# Reviewing a nanobody against a Terasakiella anti-sigma factor antagonist

The target is an anti-sigma factor antagonist from Terasakiella, or possibly one domain of it: MDISVREQGDECIVYISGKISFLDHDLFKEMIENMASSKAKTCILDLFDCTQLDSAGLGFFMHAHESFKQHEIELHVRNAHDHVERLLNIARFKDFMSINQLPAEEHLKHF

The starting binder is a nanobody (VHH): QVQLVESGGGLVQAGGSLRLSCAASGRTVSDYDVGWFRQAPGKERDIVAAIMRGEDKGYYADSVKGRFTISRDNAKNTVYLQMNSLKPEDTAVYYCNAKRQDARTGILDDSWGQGTQVTVSS

The predicted pose of the binder on its target:
Amino acid sequence: MDISVREQGDECIVYISGKISFLDHDLFKEMIENMASSKAKTCILDLFDCTQLDSAGLGFFMHAHESFKQHEIELHVRNAHDHVERLLNIARFKDFMSINQLPAEEHLKHF
Amino acid sequence: QVQLVESGGGLVQAGGSLRLSCAASGRTVSDYDVGWFRQAPGKERDIVAAIMRGEDKGYYADSVKGRFTISRDNAKNTVYLQMNSLKPEDTAVYYCNAKRQDARTGILDDSWGQGTQVTVSS
């Protein structure tokens, strides 16, 4: 898994590429901790280049949800597709976070 | 880095229509978030419409909603802005912008075209 972050106003966009697996625990945890200590009010996880997600990766997303909720950071997932989208849907992650449902005004605001 | 060339601008009467094209080369445009911006003399450059990678849905500023339509033709590697019911306040230079951040390197490709003039006469 590769990660890069773009800050734009009070929003952070986290770009994720490749496979999210148990091997990525420390990198994903570091991203969560950095976000929680930031001034961000919104975090967008962009999964366009993310091809695979396993059960450990689901745990990382749940940890992000819990940490960001505690720090009053809105979490949105965008561009989840194919296997990744299906897995998030089967695990019912729409019950916890916005998935592929970013409001229209946010798309233009942070273009 | 993607290269962008706008075309389709010109002079048109109020109530008329124009279609702008943003032709991309060097990269596949569907891998990018693409926006149309406009800049009138003495004003800041403002976004008017966008189409995000992975989606076919367009997003619009309130000032153009219902009149403008953004679309992407992947076979032609081109993004369009259909502008209907044009008003004198739509007069501006229109710019195409394509953005993509590489997650591996952190490099942001933030590419602009040269712009195309749209003039709407009363």

Residues are numbered sequentially along each chain, without an antibody numbering scheme. Nothing here has been tested at the bench: the structures and all effects on binding come from computation.

The site spans the target's strands, the loop holding F48 and D49, and the helical C-terminal stretch ending at F111. At the start, the binder's CDR3 lies against the strands, CDR2 reaches from target D46 to H107, and both framework and CDR residues surround F111. Each candidate is made from the working design, the best so far, and compared with it.

## Charged residues around target F111, D46 and D49

The first candidate is K99E, in CDR3, where the binder's lysine packs against target F111. It is predicted to weaken binding greatly, and no reliable complex emerges. Lysine can lay its long hydrocarbon stem along an aromatic ring. Glutamate is shorter and reverses the charge, and either difference could be the problem.

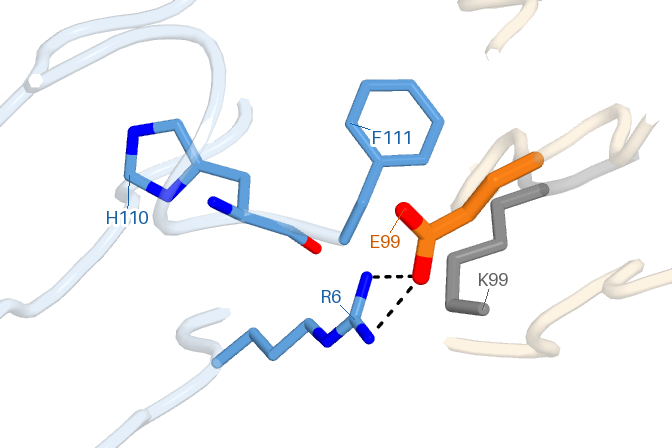
K99E near target R6, H110 and F111, with the old side chain in gray, the new one in orange and target residues in blue. Dashes in these pictures mark polar contacts in a single prediction; only those that persist from model to model count as bonds in the text.

D33K/R100K changes a CDR1 aspartate that touches target F111 and a CDR3 arginine that forms a salt bridge with target D49. The pair comes out far behind in the prediction, with its placement uncertain. Lysine may reproduce arginine's bridge poorly, or a positive charge may not suit position 33; the two effects cannot be separated.

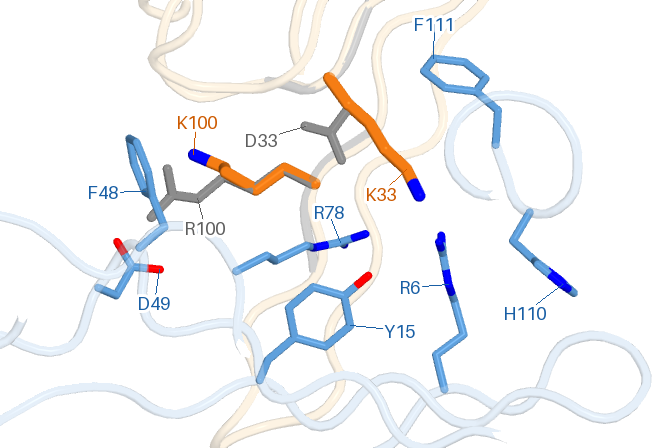
D33K/R100K laid onto the earlier design's pose, with target residues including F48, D49 and F111.

In CDR2, R53F replaces an arginine that pairs with target D46 and rests against F48. The candidate is predicted to bind much more weakly and has no dependable pose. Phenylalanine could in principle pack with F48, but it offers nothing to an acidic partner, so the missing salt bridge is a likely cause.

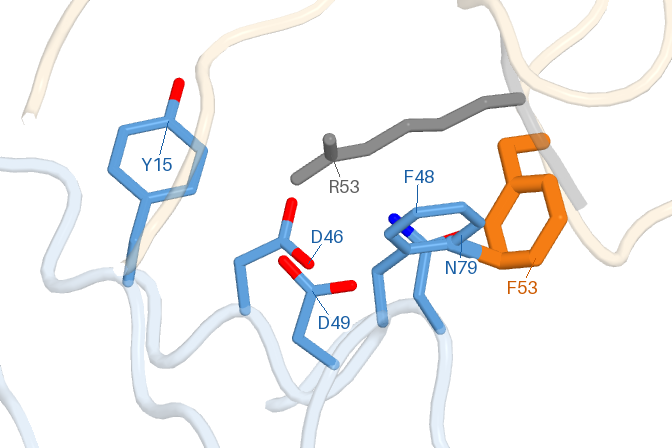
R53F with target Y15, D46, F48, D49 and N79.

## The F48 loop and the C-terminal helix

D31E/Y59F alters a CDR1 aspartate that only grazes target F48, and a CDR2 tyrosine that lies on target A104, H107 and L108 and hydrogen-bonds to H107. The combination is predicted to be harmless, with no clear gain, and is not kept. E31 still grazes F48, while F59 retains the packing without the hydrogen bond. Binder D33 also ends up near the like-charged target D46. The tyrosine's hydroxyl seems dispensable, though opposing effects could be cancelling.

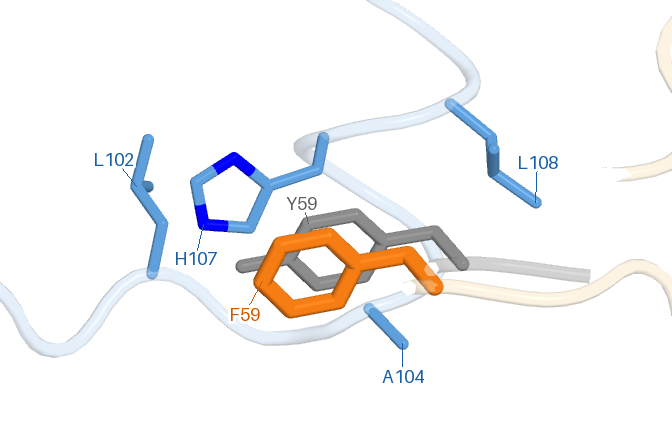
Y59F with target L102, A104, H107 and L108.

R53Y/R104H again replaces the arginine at target D46 and F48, along with a CDR3 arginine that contacts target D2. This candidate comes out behind in the prediction, and how it would sit is unclear. Removing two positive charges next to acidic residues is a plausible cost, although their shares are unknown.

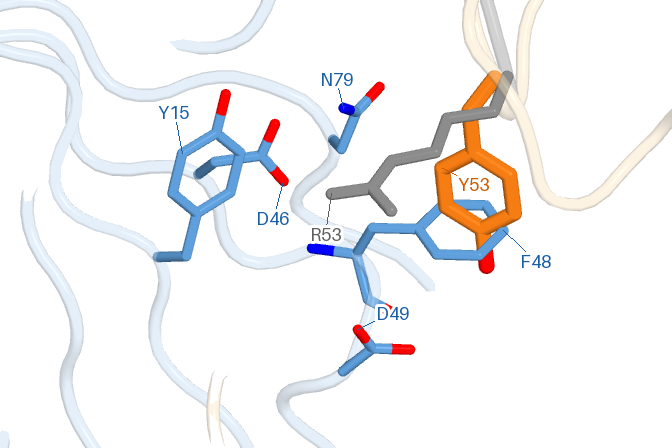
R53Y laid onto the earlier design's pose, beside target D46, F48 and D49.

Next comes S30H/M52Y/K57I. Binder S30 brushes target F48, M52 packs against H107 and F111, and K57 has no lasting contact. Together the changes are predicted to strengthen binding greatly, and this becomes the working design.

H30 now packs against F48. Y52 keeps the methionine's partners, adds target R78 and hydrogen-bonds to the backbone of H107, while I57 stays clear of the target. Elsewhere, binder R53 gains a salt bridge to D49 and a backbone hydrogen bond to N79, and binder A103 reaches D2. The larger rings probably fill the interface better, but no single change can take the credit.

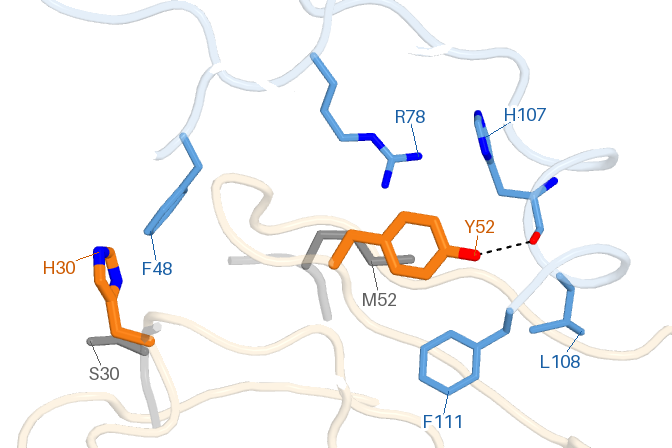
M52Y and S30H with target F48, R78, H107, L108 and F111.

H30K/V34Y/Y52T replaces the histidine on target F48, a valine at the fringe of F111, and the tyrosine spanning R78, H107 and F111. It is predicted to be very harmful, leaving no trustworthy arrangement of the two chains. Threonine is probably too short to cover the tyrosine's surface, and the extra bulk at 34 could disturb the nanobody's own packing.

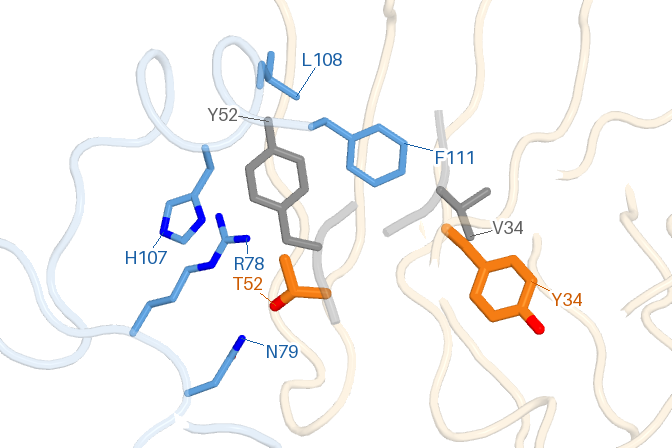
Y52T and V34Y with target R78, N79, H107, L108 and F111.

D31E/E55D lengthens the binder aspartate that now packs on target F48 and shortens a CDR2 glutamate that just reaches target L102. The pair comes out ahead in the prediction and is carried forward. E31 stays on F48, and D55 makes no consistent contact, so the contacts do not explain the gain. D31E was also part of a neutral candidate, but with a different partner and background.

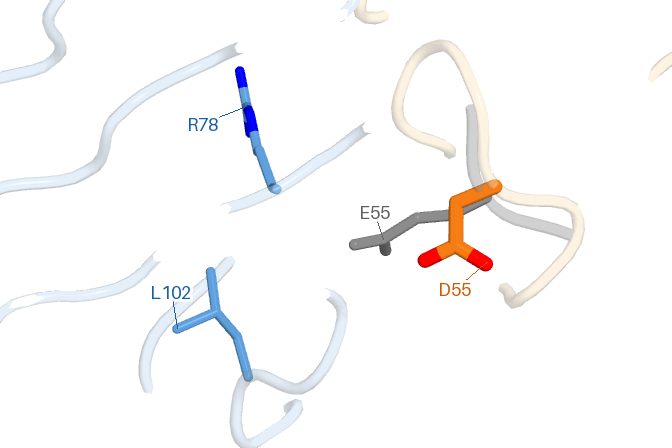
E55D with target R78 and L102.

## The strands and the rim of F111

Y59G/N97R/A103V touches three areas. Binder Y59 lies on target H107 and L108, and N97 is at the margin of F111. Binder A103 nestles against target D2, Y15, I16 and S17, with backbone-to-backbone hydrogen bonds to I3 and S4. The prediction puts this candidate far behind, without a credible pose. Glycine gives up the packing at 59, arginine adds bulk near F111, and branched valine may crowd the strand pairing. Any of these could be responsible.

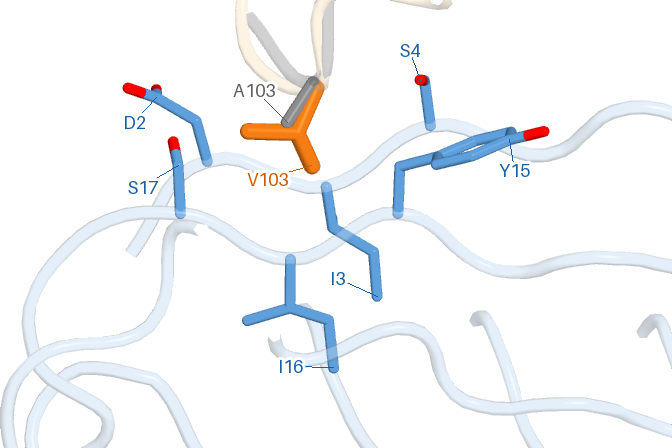
A103V laid onto the earlier design's pose, with target D2, I3, S4, Y15, I16 and S17.

In E31Y/G35V/R104L, the outgoing glutamate contacts target F48, the glycine skims F111 and the arginine lies against D2. Binding is predicted to be much weaker, and the model cannot place the nanobody with assurance. Valine may not fit where glycine leaves room beside F111, and leucine is a poor chemical match for D2. Neither idea is tested separately.

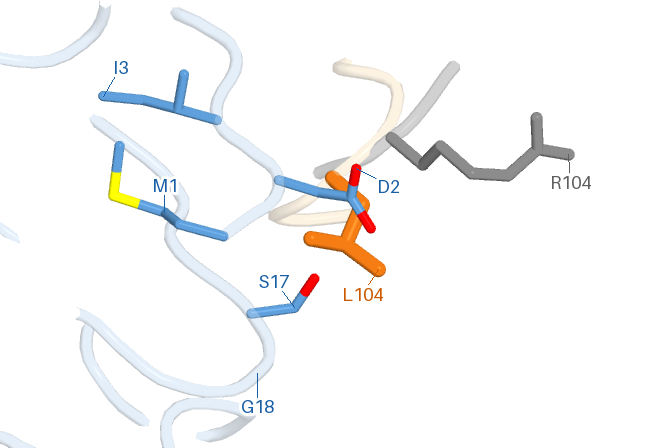
R104L laid onto the earlier design's pose, with target M1, D2, I3, S17 and G18.

## CDR2 between the acidic patch and target L102

R53Y now appears alone. Here the arginine bridges both target D46 and D49, packs on F48 and makes a backbone hydrogen bond with N79. The change is predicted to be severely harmful, and no convincing complex is found. Tyrosine's hydroxyl evidently does not make up for what phenylalanine lacks. Every aromatic replacement at 53 falls behind, which suggests that the acidic pair needs a positive partner.

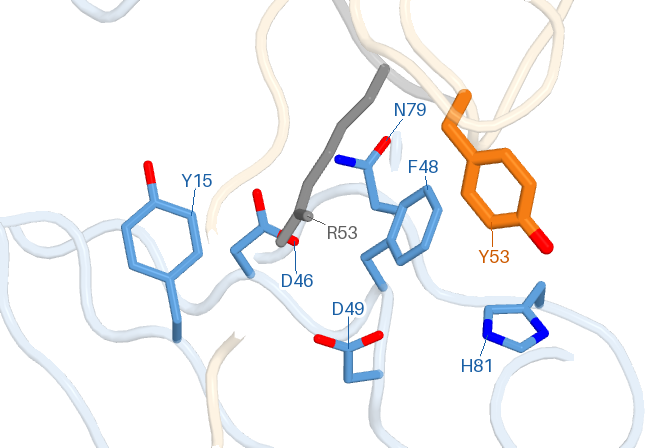
R53Y with target Y15, D46, F48, D49, N79 and H81.

Y59L swaps the binder tyrosine on target H107 and L108 for a smaller aliphatic side chain. This candidate is predicted to bind more tightly and becomes the working design. L59 packs on target P103 instead. Binder D55 gains a salt bridge to R78 and a contact with L102, and binder Q101 reaches R6, while Y52 loses its hydrogen bond to the H107 backbone. Leucine may let CDR2 settle differently against the target, an adjustment that the similarly sized phenylalanine did not bring.

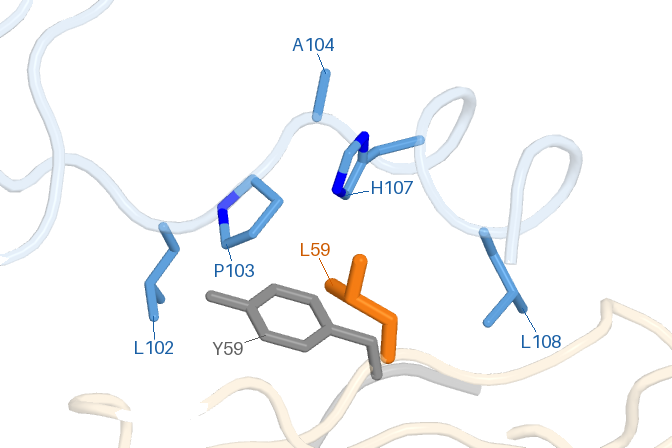
Y59L with target L102, P103, A104, H107 and L108.

G54A/A103P/G106S changes a CDR2 glycine that lightly meets target F48 and N79, the alanine paired with the target's first strand, and a CDR3 glycine that skims S4. The set is predicted to weaken binding sharply.

A54 packs on N79 and makes a backbone hydrogen bond to it, and S106 remains marginal. P103 in the binder keeps the alanine's packing and adds D49, but the backbone bonds to I3 and S4 vanish, consistent with proline lacking an amide hydrogen. The R53 bridge to target D49 is lost, as are the D55 contacts with R78 and L102. Binder D33 hydrogen-bonds to N79 but approaches the like-charged D46. Either strand pairing or CDR2 geometry could be at fault.

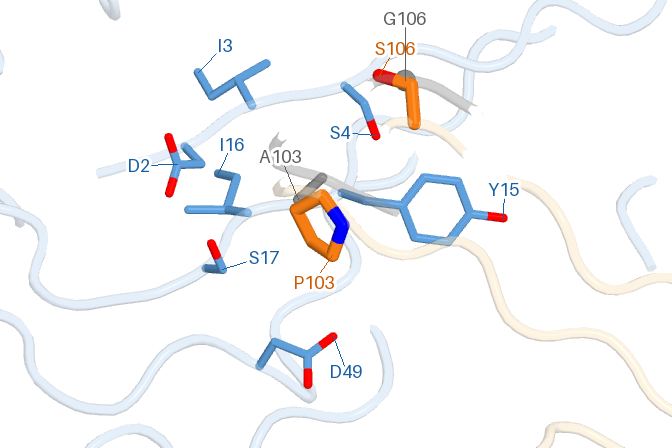
A103P and G106S with target D2, I3, S4, Y15, I16, S17 and D49.

## Binder residues near target N79, F48 and F111

D33P puts proline in place of the CDR1 aspartate on target F111. It comes out far behind in the prediction. P33 touches both F48 and F111, and binder Y52 adds packing on F48 and N79 and a hydrogen bond to H107. However, R53 loses its links to target D46 and N79, and D55 loses its bridge to R78. Proline's rigid backbone may shift the neighboring loops, trading valuable charge pairs for less useful packing.

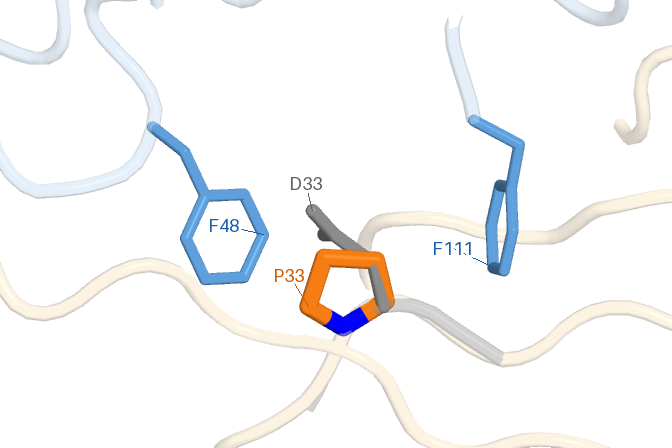
D33P with target F48 and F111, the old binder laid onto the new pose.

G54A alone adds just a methyl group to the binder glycine bordering target F48 and N79. Much weaker binding is predicted. As in the triple change, A54 engages N79, D33 hydrogen-bonds to N79 while nearing D46, R53 lets go of D49, and D55 leaves R78 and L102. G54A is therefore enough to produce that rearrangement, and the earlier result cannot be pinned on proline at 103. Glycine probably permits the tight turn that presents both flanking charges to their partners.

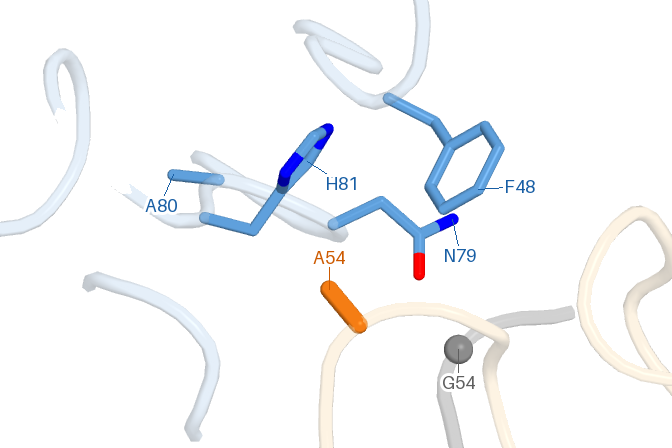
G54A with target F48, N79, A80 and H81.

H30L/D33S/G35R replaces a histidine now only brushing target F48, the aspartate against F111 and the glycine at that ring's edge. The combination is predicted to be highly harmful, and its binding position is unresolved. Arginine at 35 could crowd the space for F111, as suspected for valine, but neither was tried alone.

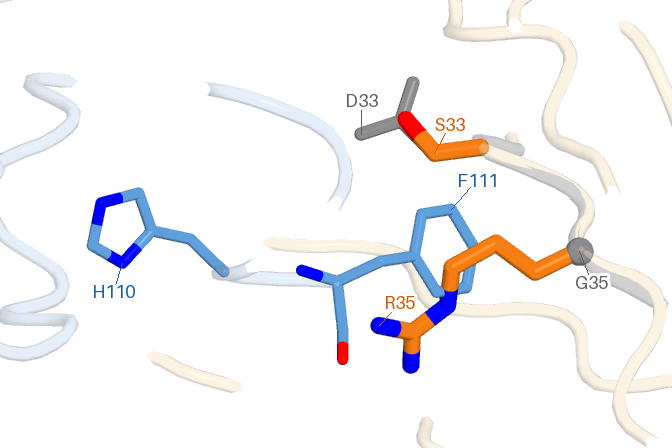
G35R and D33S laid onto the earlier design's pose, with target H110 and F111.

## The whole interface

The best design carries S30H/D31E/M52Y/E55D/K57I/Y59L. It comes out far ahead of the start in the prediction, with a confidently modelled interface.

Its sequence is: QVQLVESGGGLVQAGGSLRLSCAASGRTVHEYDVGWFRQAPGKERDIVAAIYRGDDIGLYADSVKGRFTISRDNAKNTVYLQMNSLKPEDTAVYYCNAKRQDARTGILDDSWGQGTQVTVSS

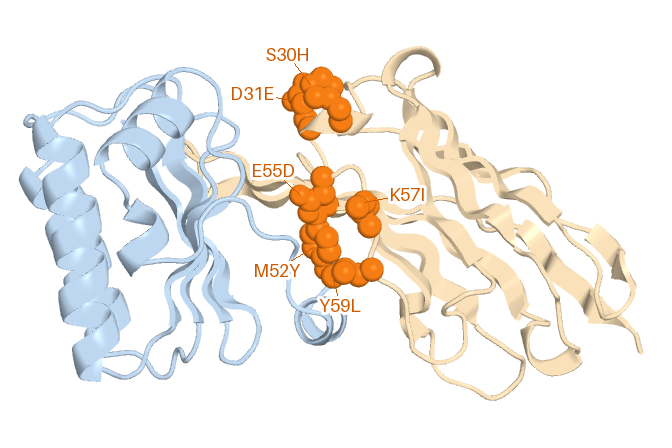
The final complex, with the target in pale blue, the binder in pale orange and side chains that differ from the start as orange spheres.

## What the target wants

The predictions favor arginine at binder position 53, facing target D46 and D49, followed by glycine at 54. Further salt bridges join binder R100 to target D49, D55 to R78, and K65 to E105. The clearest warnings come from single changes: avoid aromatics at 53, alanine at 54, proline at 33 and glutamate at 99.

At the target's C-terminal end, the favored surface is largely hydrophobic. Binder D33, F37, I47, A50, Y52 and K99 enclose target F111, with Y52 also covering P103 and H107. Leucine is preferred to tyrosine at 59, where it meets target P103, and I57 lies on L102. Nearer CDR1, binder E31 packs on target F48.

Along the strands, the modelled interface relies on binder Q101, D102 and A103 hydrogen-bonding with target I3 to V5, with R104 against D2. Keeping 103 small and able to pair through its backbone, and leaving glycine at 35, is prudent, though that evidence comes only from combined changes. Above all, the predictions favor added packing only when it leaves the CDR2 salt bridges in place.